The target was a bacterial protein of the nuclear transport factor 2 family.

Target sequence: MRYLIMLSILISCSDSGIDRETATREIMQLHALQRDFHFNKNAVDFARLLGKNHISVNRGKVTQPSQSDTEKRFAAYFNSVEFVKWDDTAEPIIRFSDDNRMAYTIVQKQVILRYQNDAKQTVEETTDFSWLAVYKLHDDGWKIDAVGSTNRESQEKIIE

Starting minibinder sequence: VSLDDFFDEDDEDFYDDLLEAYFLLQSGNAFAARRSSNPRVRAIAGMSRRAILNLIRRFSRHEF

The predicted pose of the binder on its target:
Amino acid sequence: MRYLIMLSILISCSDSGIDRETATREIMQLHALQRDFHFNKNAVDFARLLGKNHISVNRGKVTQPSQSDTEKRFAAYFNSVEFVKWDDTAEPIIRFSDDNRMAYTIVQKQVILRYQNDAKQTVEETTDFSWLAVYKLHDDGWKIDAVGSTNRESQEKIIE
Amino acid sequence: VSLDDFFDEDDEDFYDDLLEAYFLLQSGNAFAARRSSNPRVRAIAGMSRRAILNLIRRFSRHEF
């Protein structure tokens, strides 16, 4: 019995001490929570997915919003629309640094949302996104430290 | 001429004023929003809720 434990210790003599399969599951859980927080309009917990030094890159602009700014912006955004779909269109790619303490994901996503225009007509907007998200292992767990997001031109239709 | 004709979706200062007005109105402080020292906050406070929400949607850039 003791030699099996000792063998496990010897096998775990990797540089990082971080199990990559466990890290993959944790990152994919954060990825899934990101979706849930859109549908539940949970801006507070969405902002907690991000590292304190998070950098956003989108539409040719770089920003570094505070956690409070992220909460406010996403709360307003979530209140401005209803999400119909917020789903991966391909399995996310995950790649790790050599020490397993940083990873990036490549995501392909389709977003369908609805809003009322000024004429009280319901508009459905479909947008295809692809982004790179950088995750880093912090003292309190994995966080998203940077996102570079791209999208195709949105398509809109009046549904009522 | 509509204010919509001059919107730049990358105007962070306008977006900050938009959110200030929005959150004052949402918290029931319409009087404070309409009396703000900031003329853009006052102008936004005079818009309908639907119009304000549509501006917020346009500025949000569909962030991840």
């Amino acid at each position: 019995m003791r030699y099996l434990i000792m063998l496990s210790i010897l096998i775990s003599c990797s540089d990082s001490g971080i199990d990559r399969e466990t890290a993959t599951r944790e990152i994919m859980q954060l990825h899934a929570l990101q979706r849930d927080f859109h549908f539940n309009k949970n801006a507070v917990d969405f902002a907690r997915l991000l590292g304190k030094n998070h950098i956003s890159v989108n539409r040719g602009k770089v920003t570094q919003p505070s956690q409070s700014d992220t909460e406010k912006r996403f709360a307003a955004y979530f209140n401005s629309v209803e999400f119909v779909k917020w789903d991966d269109t391909a399995e996310p790619i995950i790649r790790f640094s050599d020490d397993n303490r940083m990873a990036y994901t490549i995501v392909q996503k389709q977003v369908i949302l609805r809003y009322q225009n000024d004429a009280k007509q319901t508009v459905e907007e479909t947008t295809d996104f692809s982004w790179l998200a950088v995750y880093k292992l912090h003292d309190d767990g994995w966080k998203i430290d940077a996102v570079g997001s791209t999208n195709r031109e949105s398509q809109e239709k009046i549904i009522e | 001429v509509s204010l919509d004709d001059f919107f730049d979706e990358d105007d962070e200062d306008f977006y900050d004023d938009l959110l200030e007005a929005y959150f004052l109105l949402q918290s029931g402080n319409a009087f404070a929003a309409r009396r703000s020292s900031n003329p853009r906050v006052r102008a936004i406070a005079g818009m309908s809720r639907r119009a304000i929400l549509n501006l917020i949607r346009r500025f949000s850039r569909h962030e991840f």

All structures and binding outcomes described here were computed, not measured.

The first trial was R50E+R61H. Binder R50 lay against target Q116, D118 and K120, while binder R61 made a backbone hydrogen bond to target N58 and sat near the like charges of target R59 and K61. The variant lost predicted affinity. E50 formed a salt bridge with target K120 and H61 a hydrogen bond with target E125, but binder N54 lost its bond to target D118. Relieving charge repulsion apparently did not repay the contacts given up.

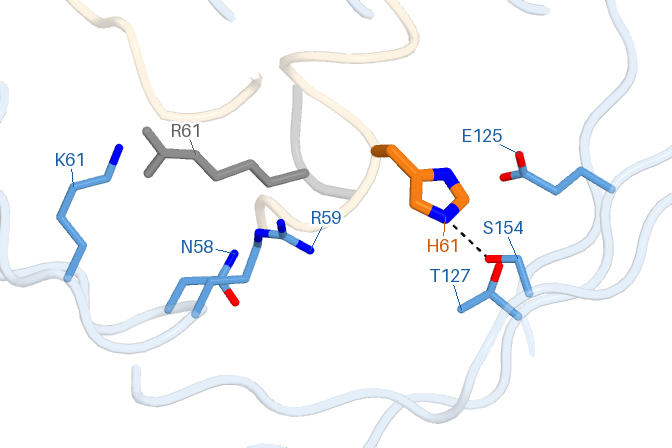
R61H, with the old side chain in gray, the new in orange, and target residues including N58, R59, K61 and E125 in blue. In every panel, a dashed line is a polar contact in that particular model; the text goes by what most predictions agree on, which may be fewer bonds.

In D10Q+L53E+H62Q+E63L, binder D10 had bonded through its backbone to target K61, L53 had touched target S80, and H62 and E63 had only grazed the region around target Y77. The prediction was a worse binder. Positions 10 and 53 kept their contacts, Q62 bonded to target N58, and L63 met target R73 and F74. Binder Y22 lost its hydrogen bond to target N79, a possible cost that could not be assigned to one swap.

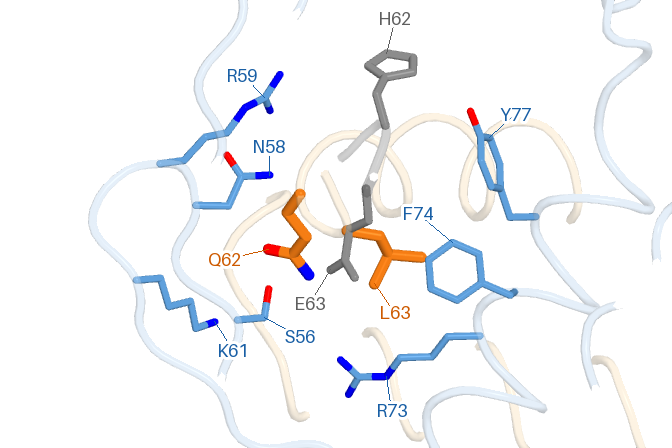
E63L and H62Q near target N58, R73, F74 and Y77.

H62F+F64E altered the binder's tail, where H62 made little contact and F64 nestled among target F46, L50, W131 and V147. Under these swaps, modelled binding was worse. F62 rested on target R59, and E64 hydrogen-bonded to target H38, Y77 and W86. Those bonds may not have covered the cost of stripping water from a carboxylate and abandoning hydrophobic packing.

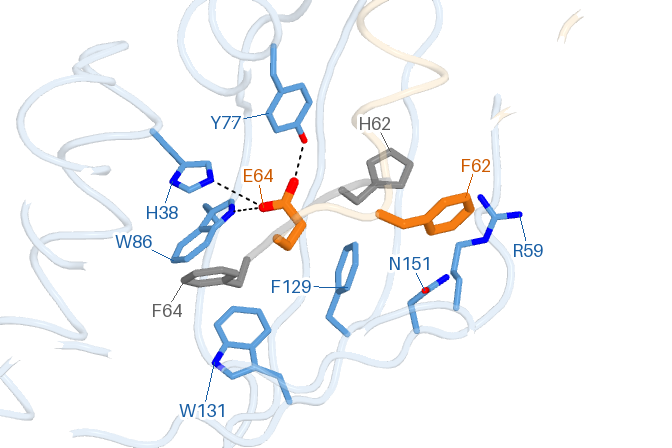
F64E and H62F with target H38, R59, Y77 and W86.

L19A+L53Q+E63R+F64H replaced the leucines touching target R73 and S80, the loosely engaged E63 and the pocket-bound F64. With these swaps, the binder was expected to fall far below the incumbent, still the starting design. H64 kept target W131 and V147 but not F46 or L50, and R63 approached the positive target R73. Reduced hydrophobic burial and charge repulsion were both plausible causes.

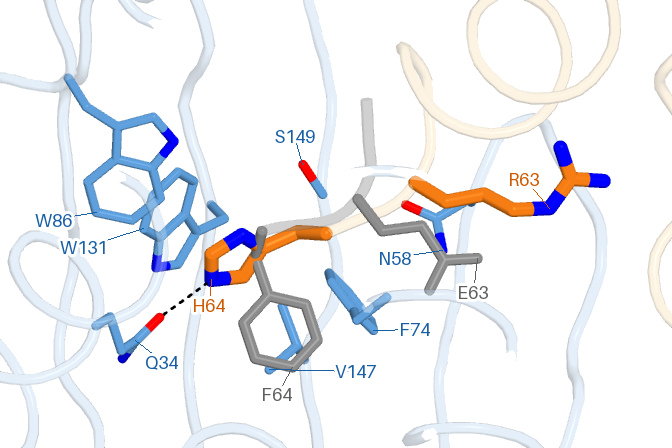
F64H and E63R beside target N58, W131, V147 and S149.

E12D+R50K+R57M+R61Q shortened binder E12, which formed salt bridges with target K61 and R73, and replaced the arginines contacting target D118, E125 and R59, respectively. The predicted outcome was a large loss of affinity. No reliable pose emerged, so disruption of the salt bridges remained only a possible explanation.

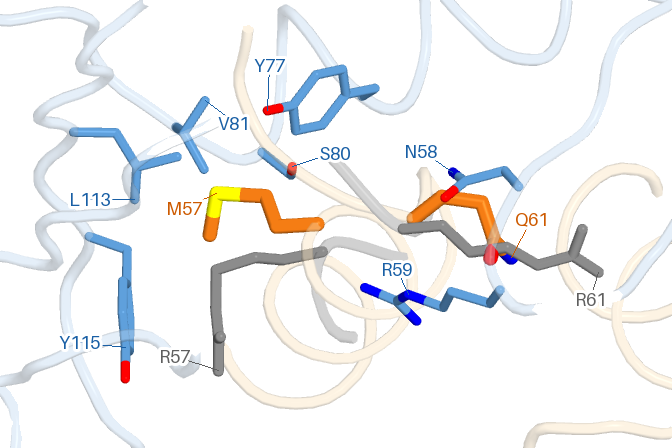
R61Q and R57M, overlaid on the incumbent's pose, with target N58, R59, V81 and Y115.

L3I+D8S changed two binder loop residues that had no lasting contact with the target. The variant roughly kept its predicted affinity, and the incumbent stayed. Neither new side chain engaged the target, which probably explained the tolerance.

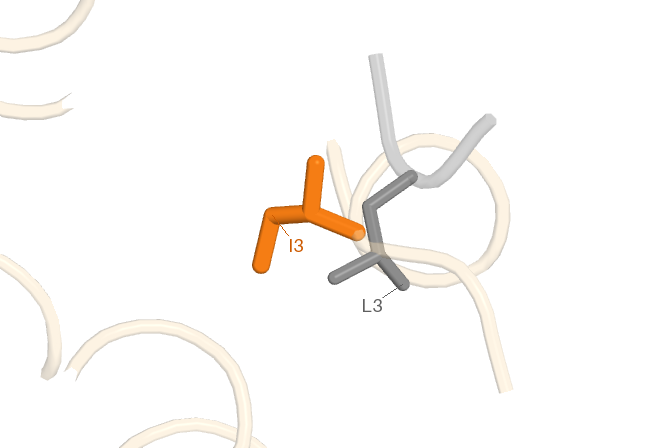
L3I, with no target residue near enough to be drawn.

L19D+E63D put an acid in place of the leucine resting on target R73 and shortened the lightly engaged binder E63. The result was a far worse predicted binder that could not be placed with confidence. Although aspartate can pair with arginine, position 19 may have needed a nonpolar surface against the hydrocarbon stem of target R73.

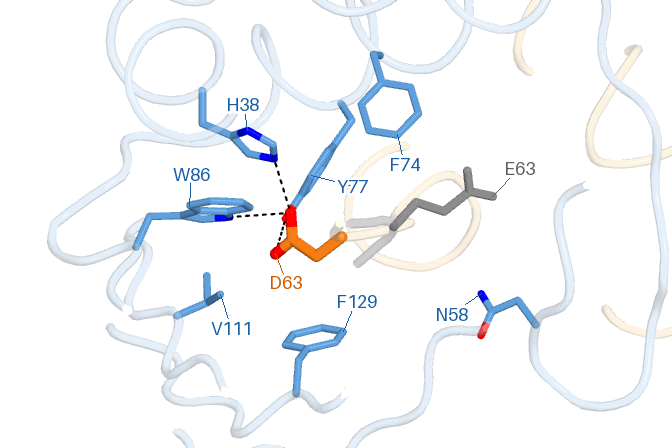
E63D near target H38, N58, F74 and Y77.

L25I+F64P combined a swap away from the interface with replacement of the ring lodged against target F46, L50, W131 and V147. Computed binding was essentially unaffected, and neither swap was kept. P64 lay against target W86, F129 and W131, with backbone hydrogen bonds to target Y77 and W86. This alternative grip seemed to compensate for the phenylalanine's.

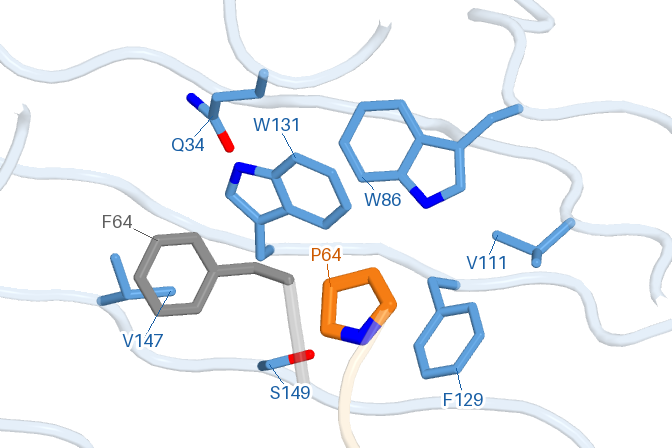
F64P among target W86, F129, W131 and V147.

E9R+I56Q reversed the charge that paired with target R59 and made polar the side chain covering target A76 and S80. With this pair included, the binder was predicted to underperform the incumbent severely. Its pose was uncertain, but repulsion at position 9, lost nonpolar packing at 56, or both could have been responsible.

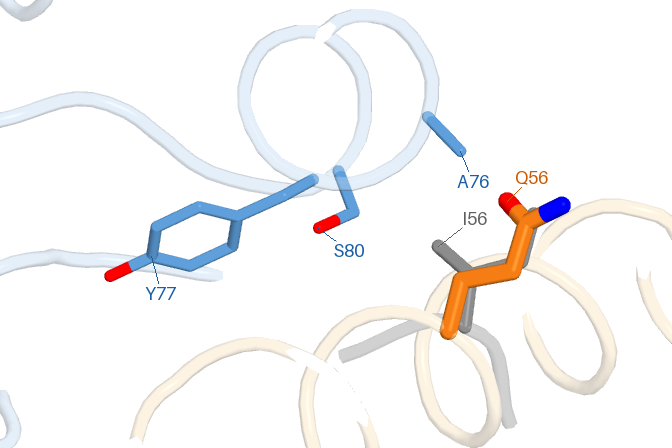
I56Q facing target A76, Y77 and S80.

In Y22L+L53F, binder Y22 had covered target A76 and hydrogen-bonded to target N79, while L53 had touched target S80. The predicted outcome was a steep drop in affinity, with no dependable complex to inspect. Leucine lacks the tyrosine's hydroxyl, and phenylalanine may have been too bulky against the target helix.

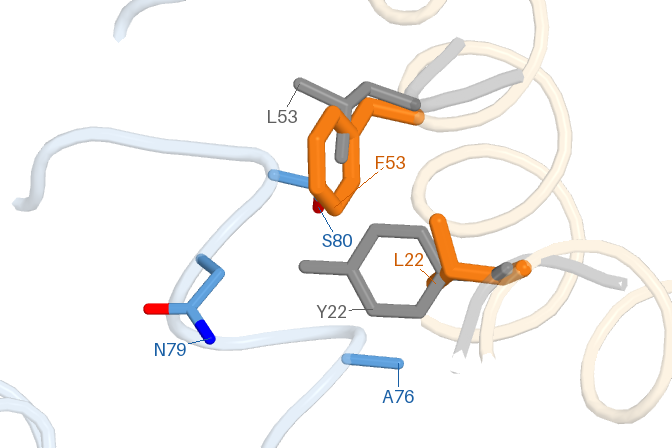
L53F and Y22L alongside target A76, N79 and S80.

L19K+Y22P changed two residues of the binder's first helix, which together contacted target R73, A76 and N79. The variant lost much of its predicted affinity and had no well-defined pose. Proline probably disturbed the helix, and lysine would have brought positive charge toward target K72 and R73.

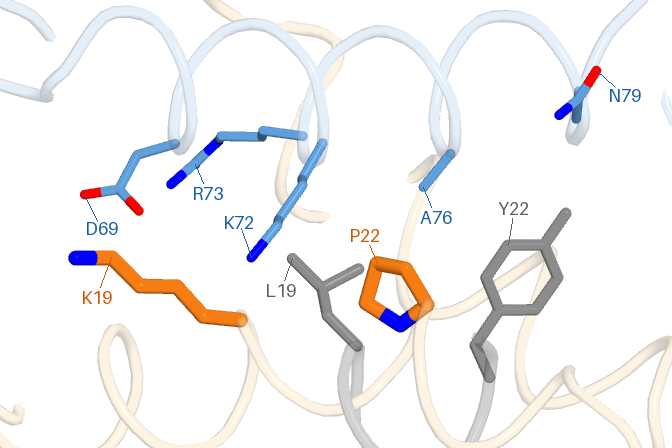
Y22P and L19K opposite target K72, R73, A76 and N79.

Y15E+N54S+R57L+F64K replaced the ring on target R73, the amide bonded to target Q116 and D118, the arginine paired with target E125, and the terminal phenylalanine. It gave a far worse binder in the prediction. E15 formed a salt bridge with target R73, but binder E12 lost its own to that residue. S54 made no stable contact, L57 kept target V81 and Y115 without the salt bridge, and K64 sat among target aromatics. Lost polar bonds and a poorly solvated charge were likely contributors.

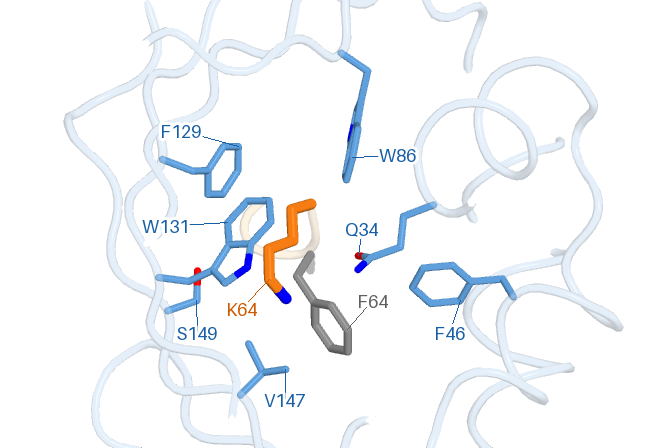
F64K with target F46, W86, F129 and W131.

I56G+E63R removed the side chain lying on target A76 and S80 and reversed the charge of the loosely held binder E63. Under these swaps, predicted binding was far worse, and no trustworthy pose was found. Glycine may have left a gap and loosened the binder's fourth helix, though the arginine could also have contributed.

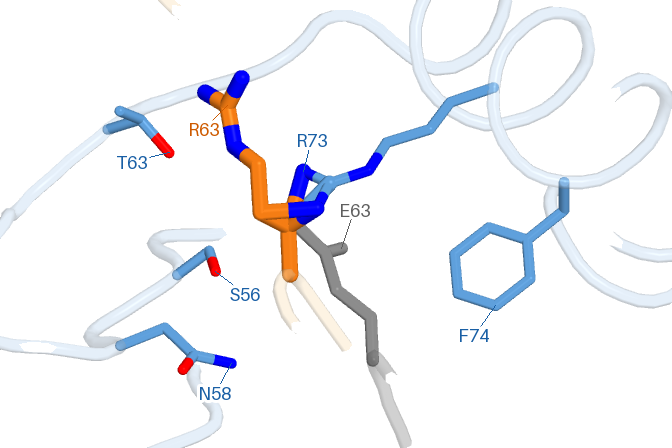
E63R near target N58, T63, R73 and F74.

R57M+R58W+H62R+E63R exchanged binder R57, which contacted target V81, Y115 and E125, along with three residues that only brushed the target. Carrying these swaps, the binder was expected to trail the incumbent by a wide margin. Its contacts could not be resolved. Every replacement of R57 had accompanied a large loss, suggesting that its salt bridge mattered, although none was tested alone.

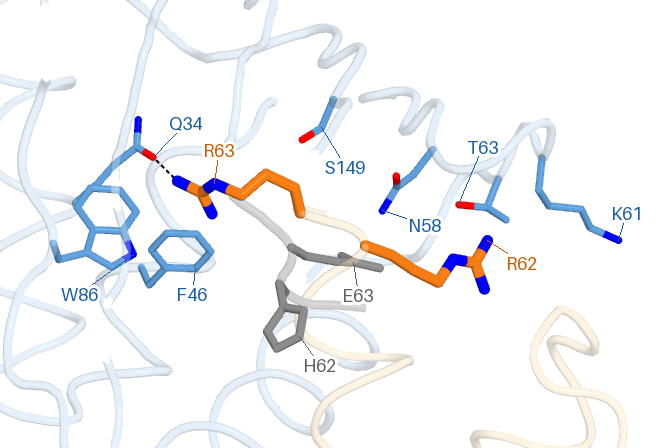
E63R and H62R with target N58, K61, T63 and W86.

In F14Q+Y15W+N29E+I56V, binder F14 and N29 had no persistent target contact, Y15 lay on target R73, and I56 covered target A76 and S80. The predicted outcome was a gain of affinity, and all four swaps passed into the new incumbent. W15 and V56 kept their predecessors' partners, while the salt bridge to target R59 shifted from binder E9 to D10. Tryptophan's broader ring may have suited the arginine better, but the contacts did not clearly explain the gain.

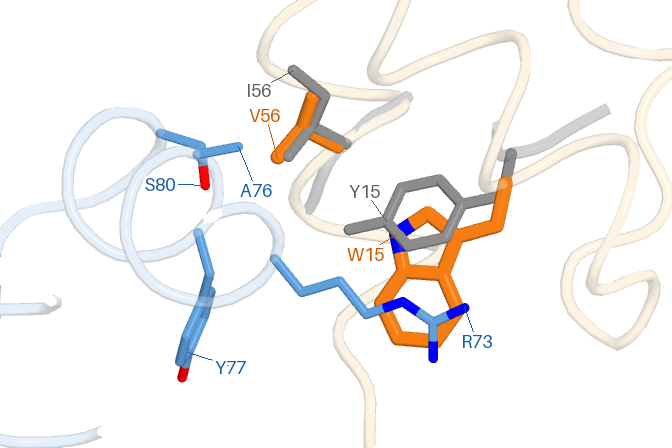
I56V and Y15W against target R73, A76, Y77 and S80.

L19Q+N54Q, made on this new incumbent, replaced the leucine on target R73 and lengthened the amide bonded to target D118 and the backbone of target Q116. The variant suffered a large loss of predicted affinity and could not be positioned reliably. Polarity at 19 or excess reach at 54 might have spoiled the fit.

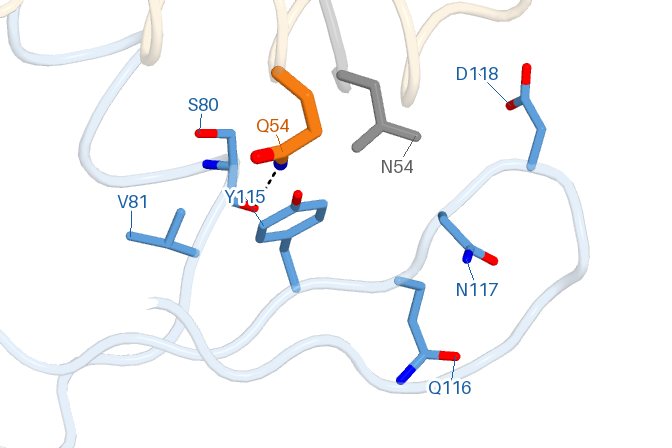
N54Q beside target Y115, Q116, N117 and D118.

E63L+F64P returned to the tail. In the incumbent, binder E63 now hydrogen-bonded to target H38, Y77 and W86, and F64 lay among target F46, L50, F74, W131 and V147. The prediction was a better binder, and both swaps were carried forward. L63 settled against target F74 and Y77, while P64 met target W86, F129 and W131 and bonded through its backbone to target Y77 and W86. Binder R61 also gained a salt bridge with target E125. Each swap had appeared in another combination without benefit, so the gain may have required the pair together or the altered background.

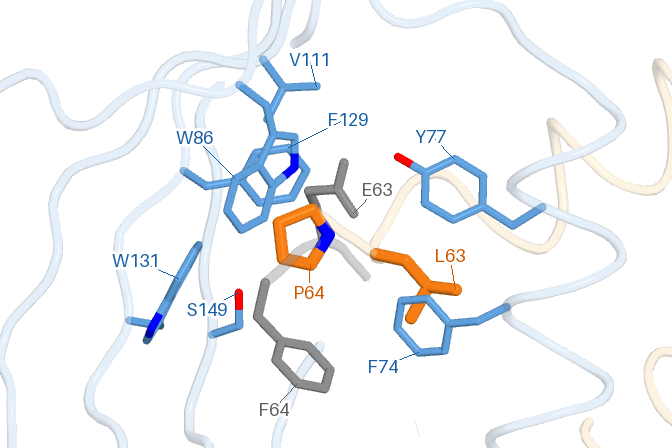
F64P and E63L, with the earlier binder overlaid on the new pose, among target F74, Y77, W86, F129 and W131.

L53H+P64N replaced the leucine on target S80 and the proline seated against target W86, F129 and W131. Under these swaps, modelled binding was worse. H53 still touched target S80, while N64 bonded to target S149 but kept only W131 of the three aromatics. Losing the proline's packing and backbone bonds probably outweighed the new bond.

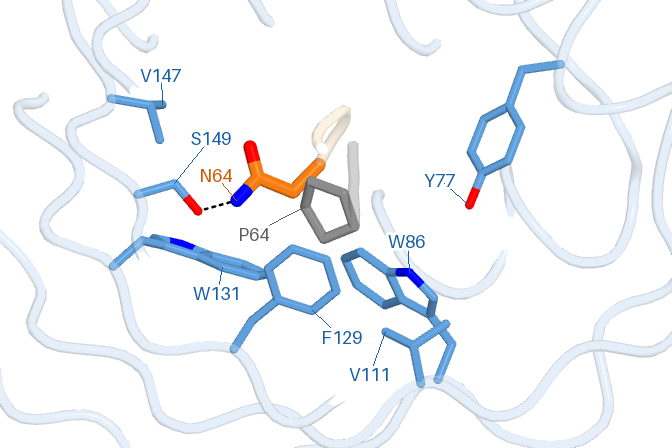
P64N with target Y77, W86, F129, W131 and S149.

The best design overall carried F14Q+Y15W+N29E+I56V+E63L+P64 in place of the starting residues, the proline coming from F64P. It was predicted to bind far better than the start, with a confidently modelled interface.

Final sequence: VSLDDFFDEDDEDQWDDLLEAYFLLQSGEAFAARRSSNPRVRAIAGMSRRAILNLVRRFSRHLP

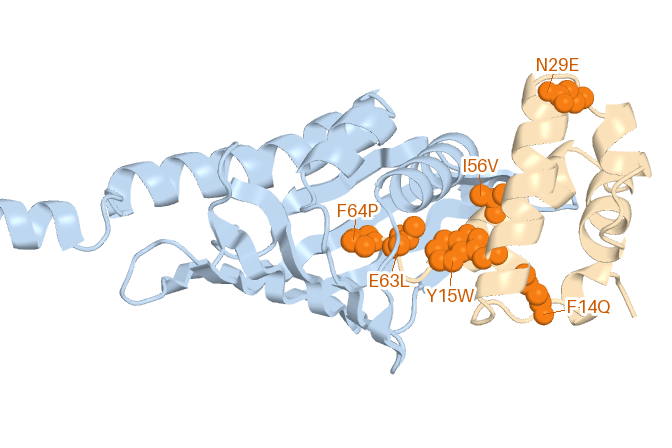
The final complex, with the target in pale blue, the binder in pale orange, and side chains that differ from the start as orange spheres.

The predictions favored a binder that met the basic target residues R59, K61 and R73 with acids at positions 10, 12 and 16. Along the target helix from K72 to S80, they favored aromatic residues at binder positions 15, 22 and 23, leucines at 19 and 53, and a branched nonpolar side chain at 56. Binder N54 supplied hydrogen bonds to target Q116 and D118, and binder R57 and R61 paired with target E125. At the target's aromatic pocket, the preferred tail combined leucine at 63 with proline at 64, offering both nonpolar packing and backbone hydrogen bonds.

The predictions disfavored variants with polar or very small residues at binder positions 19 and 56, arginine at 63, a charged or polar side chain at 64, or replacements of Y22, L53, N54 or R57. Because swaps always came in groups, these preferences were inferred from combinations and not established one position at a time.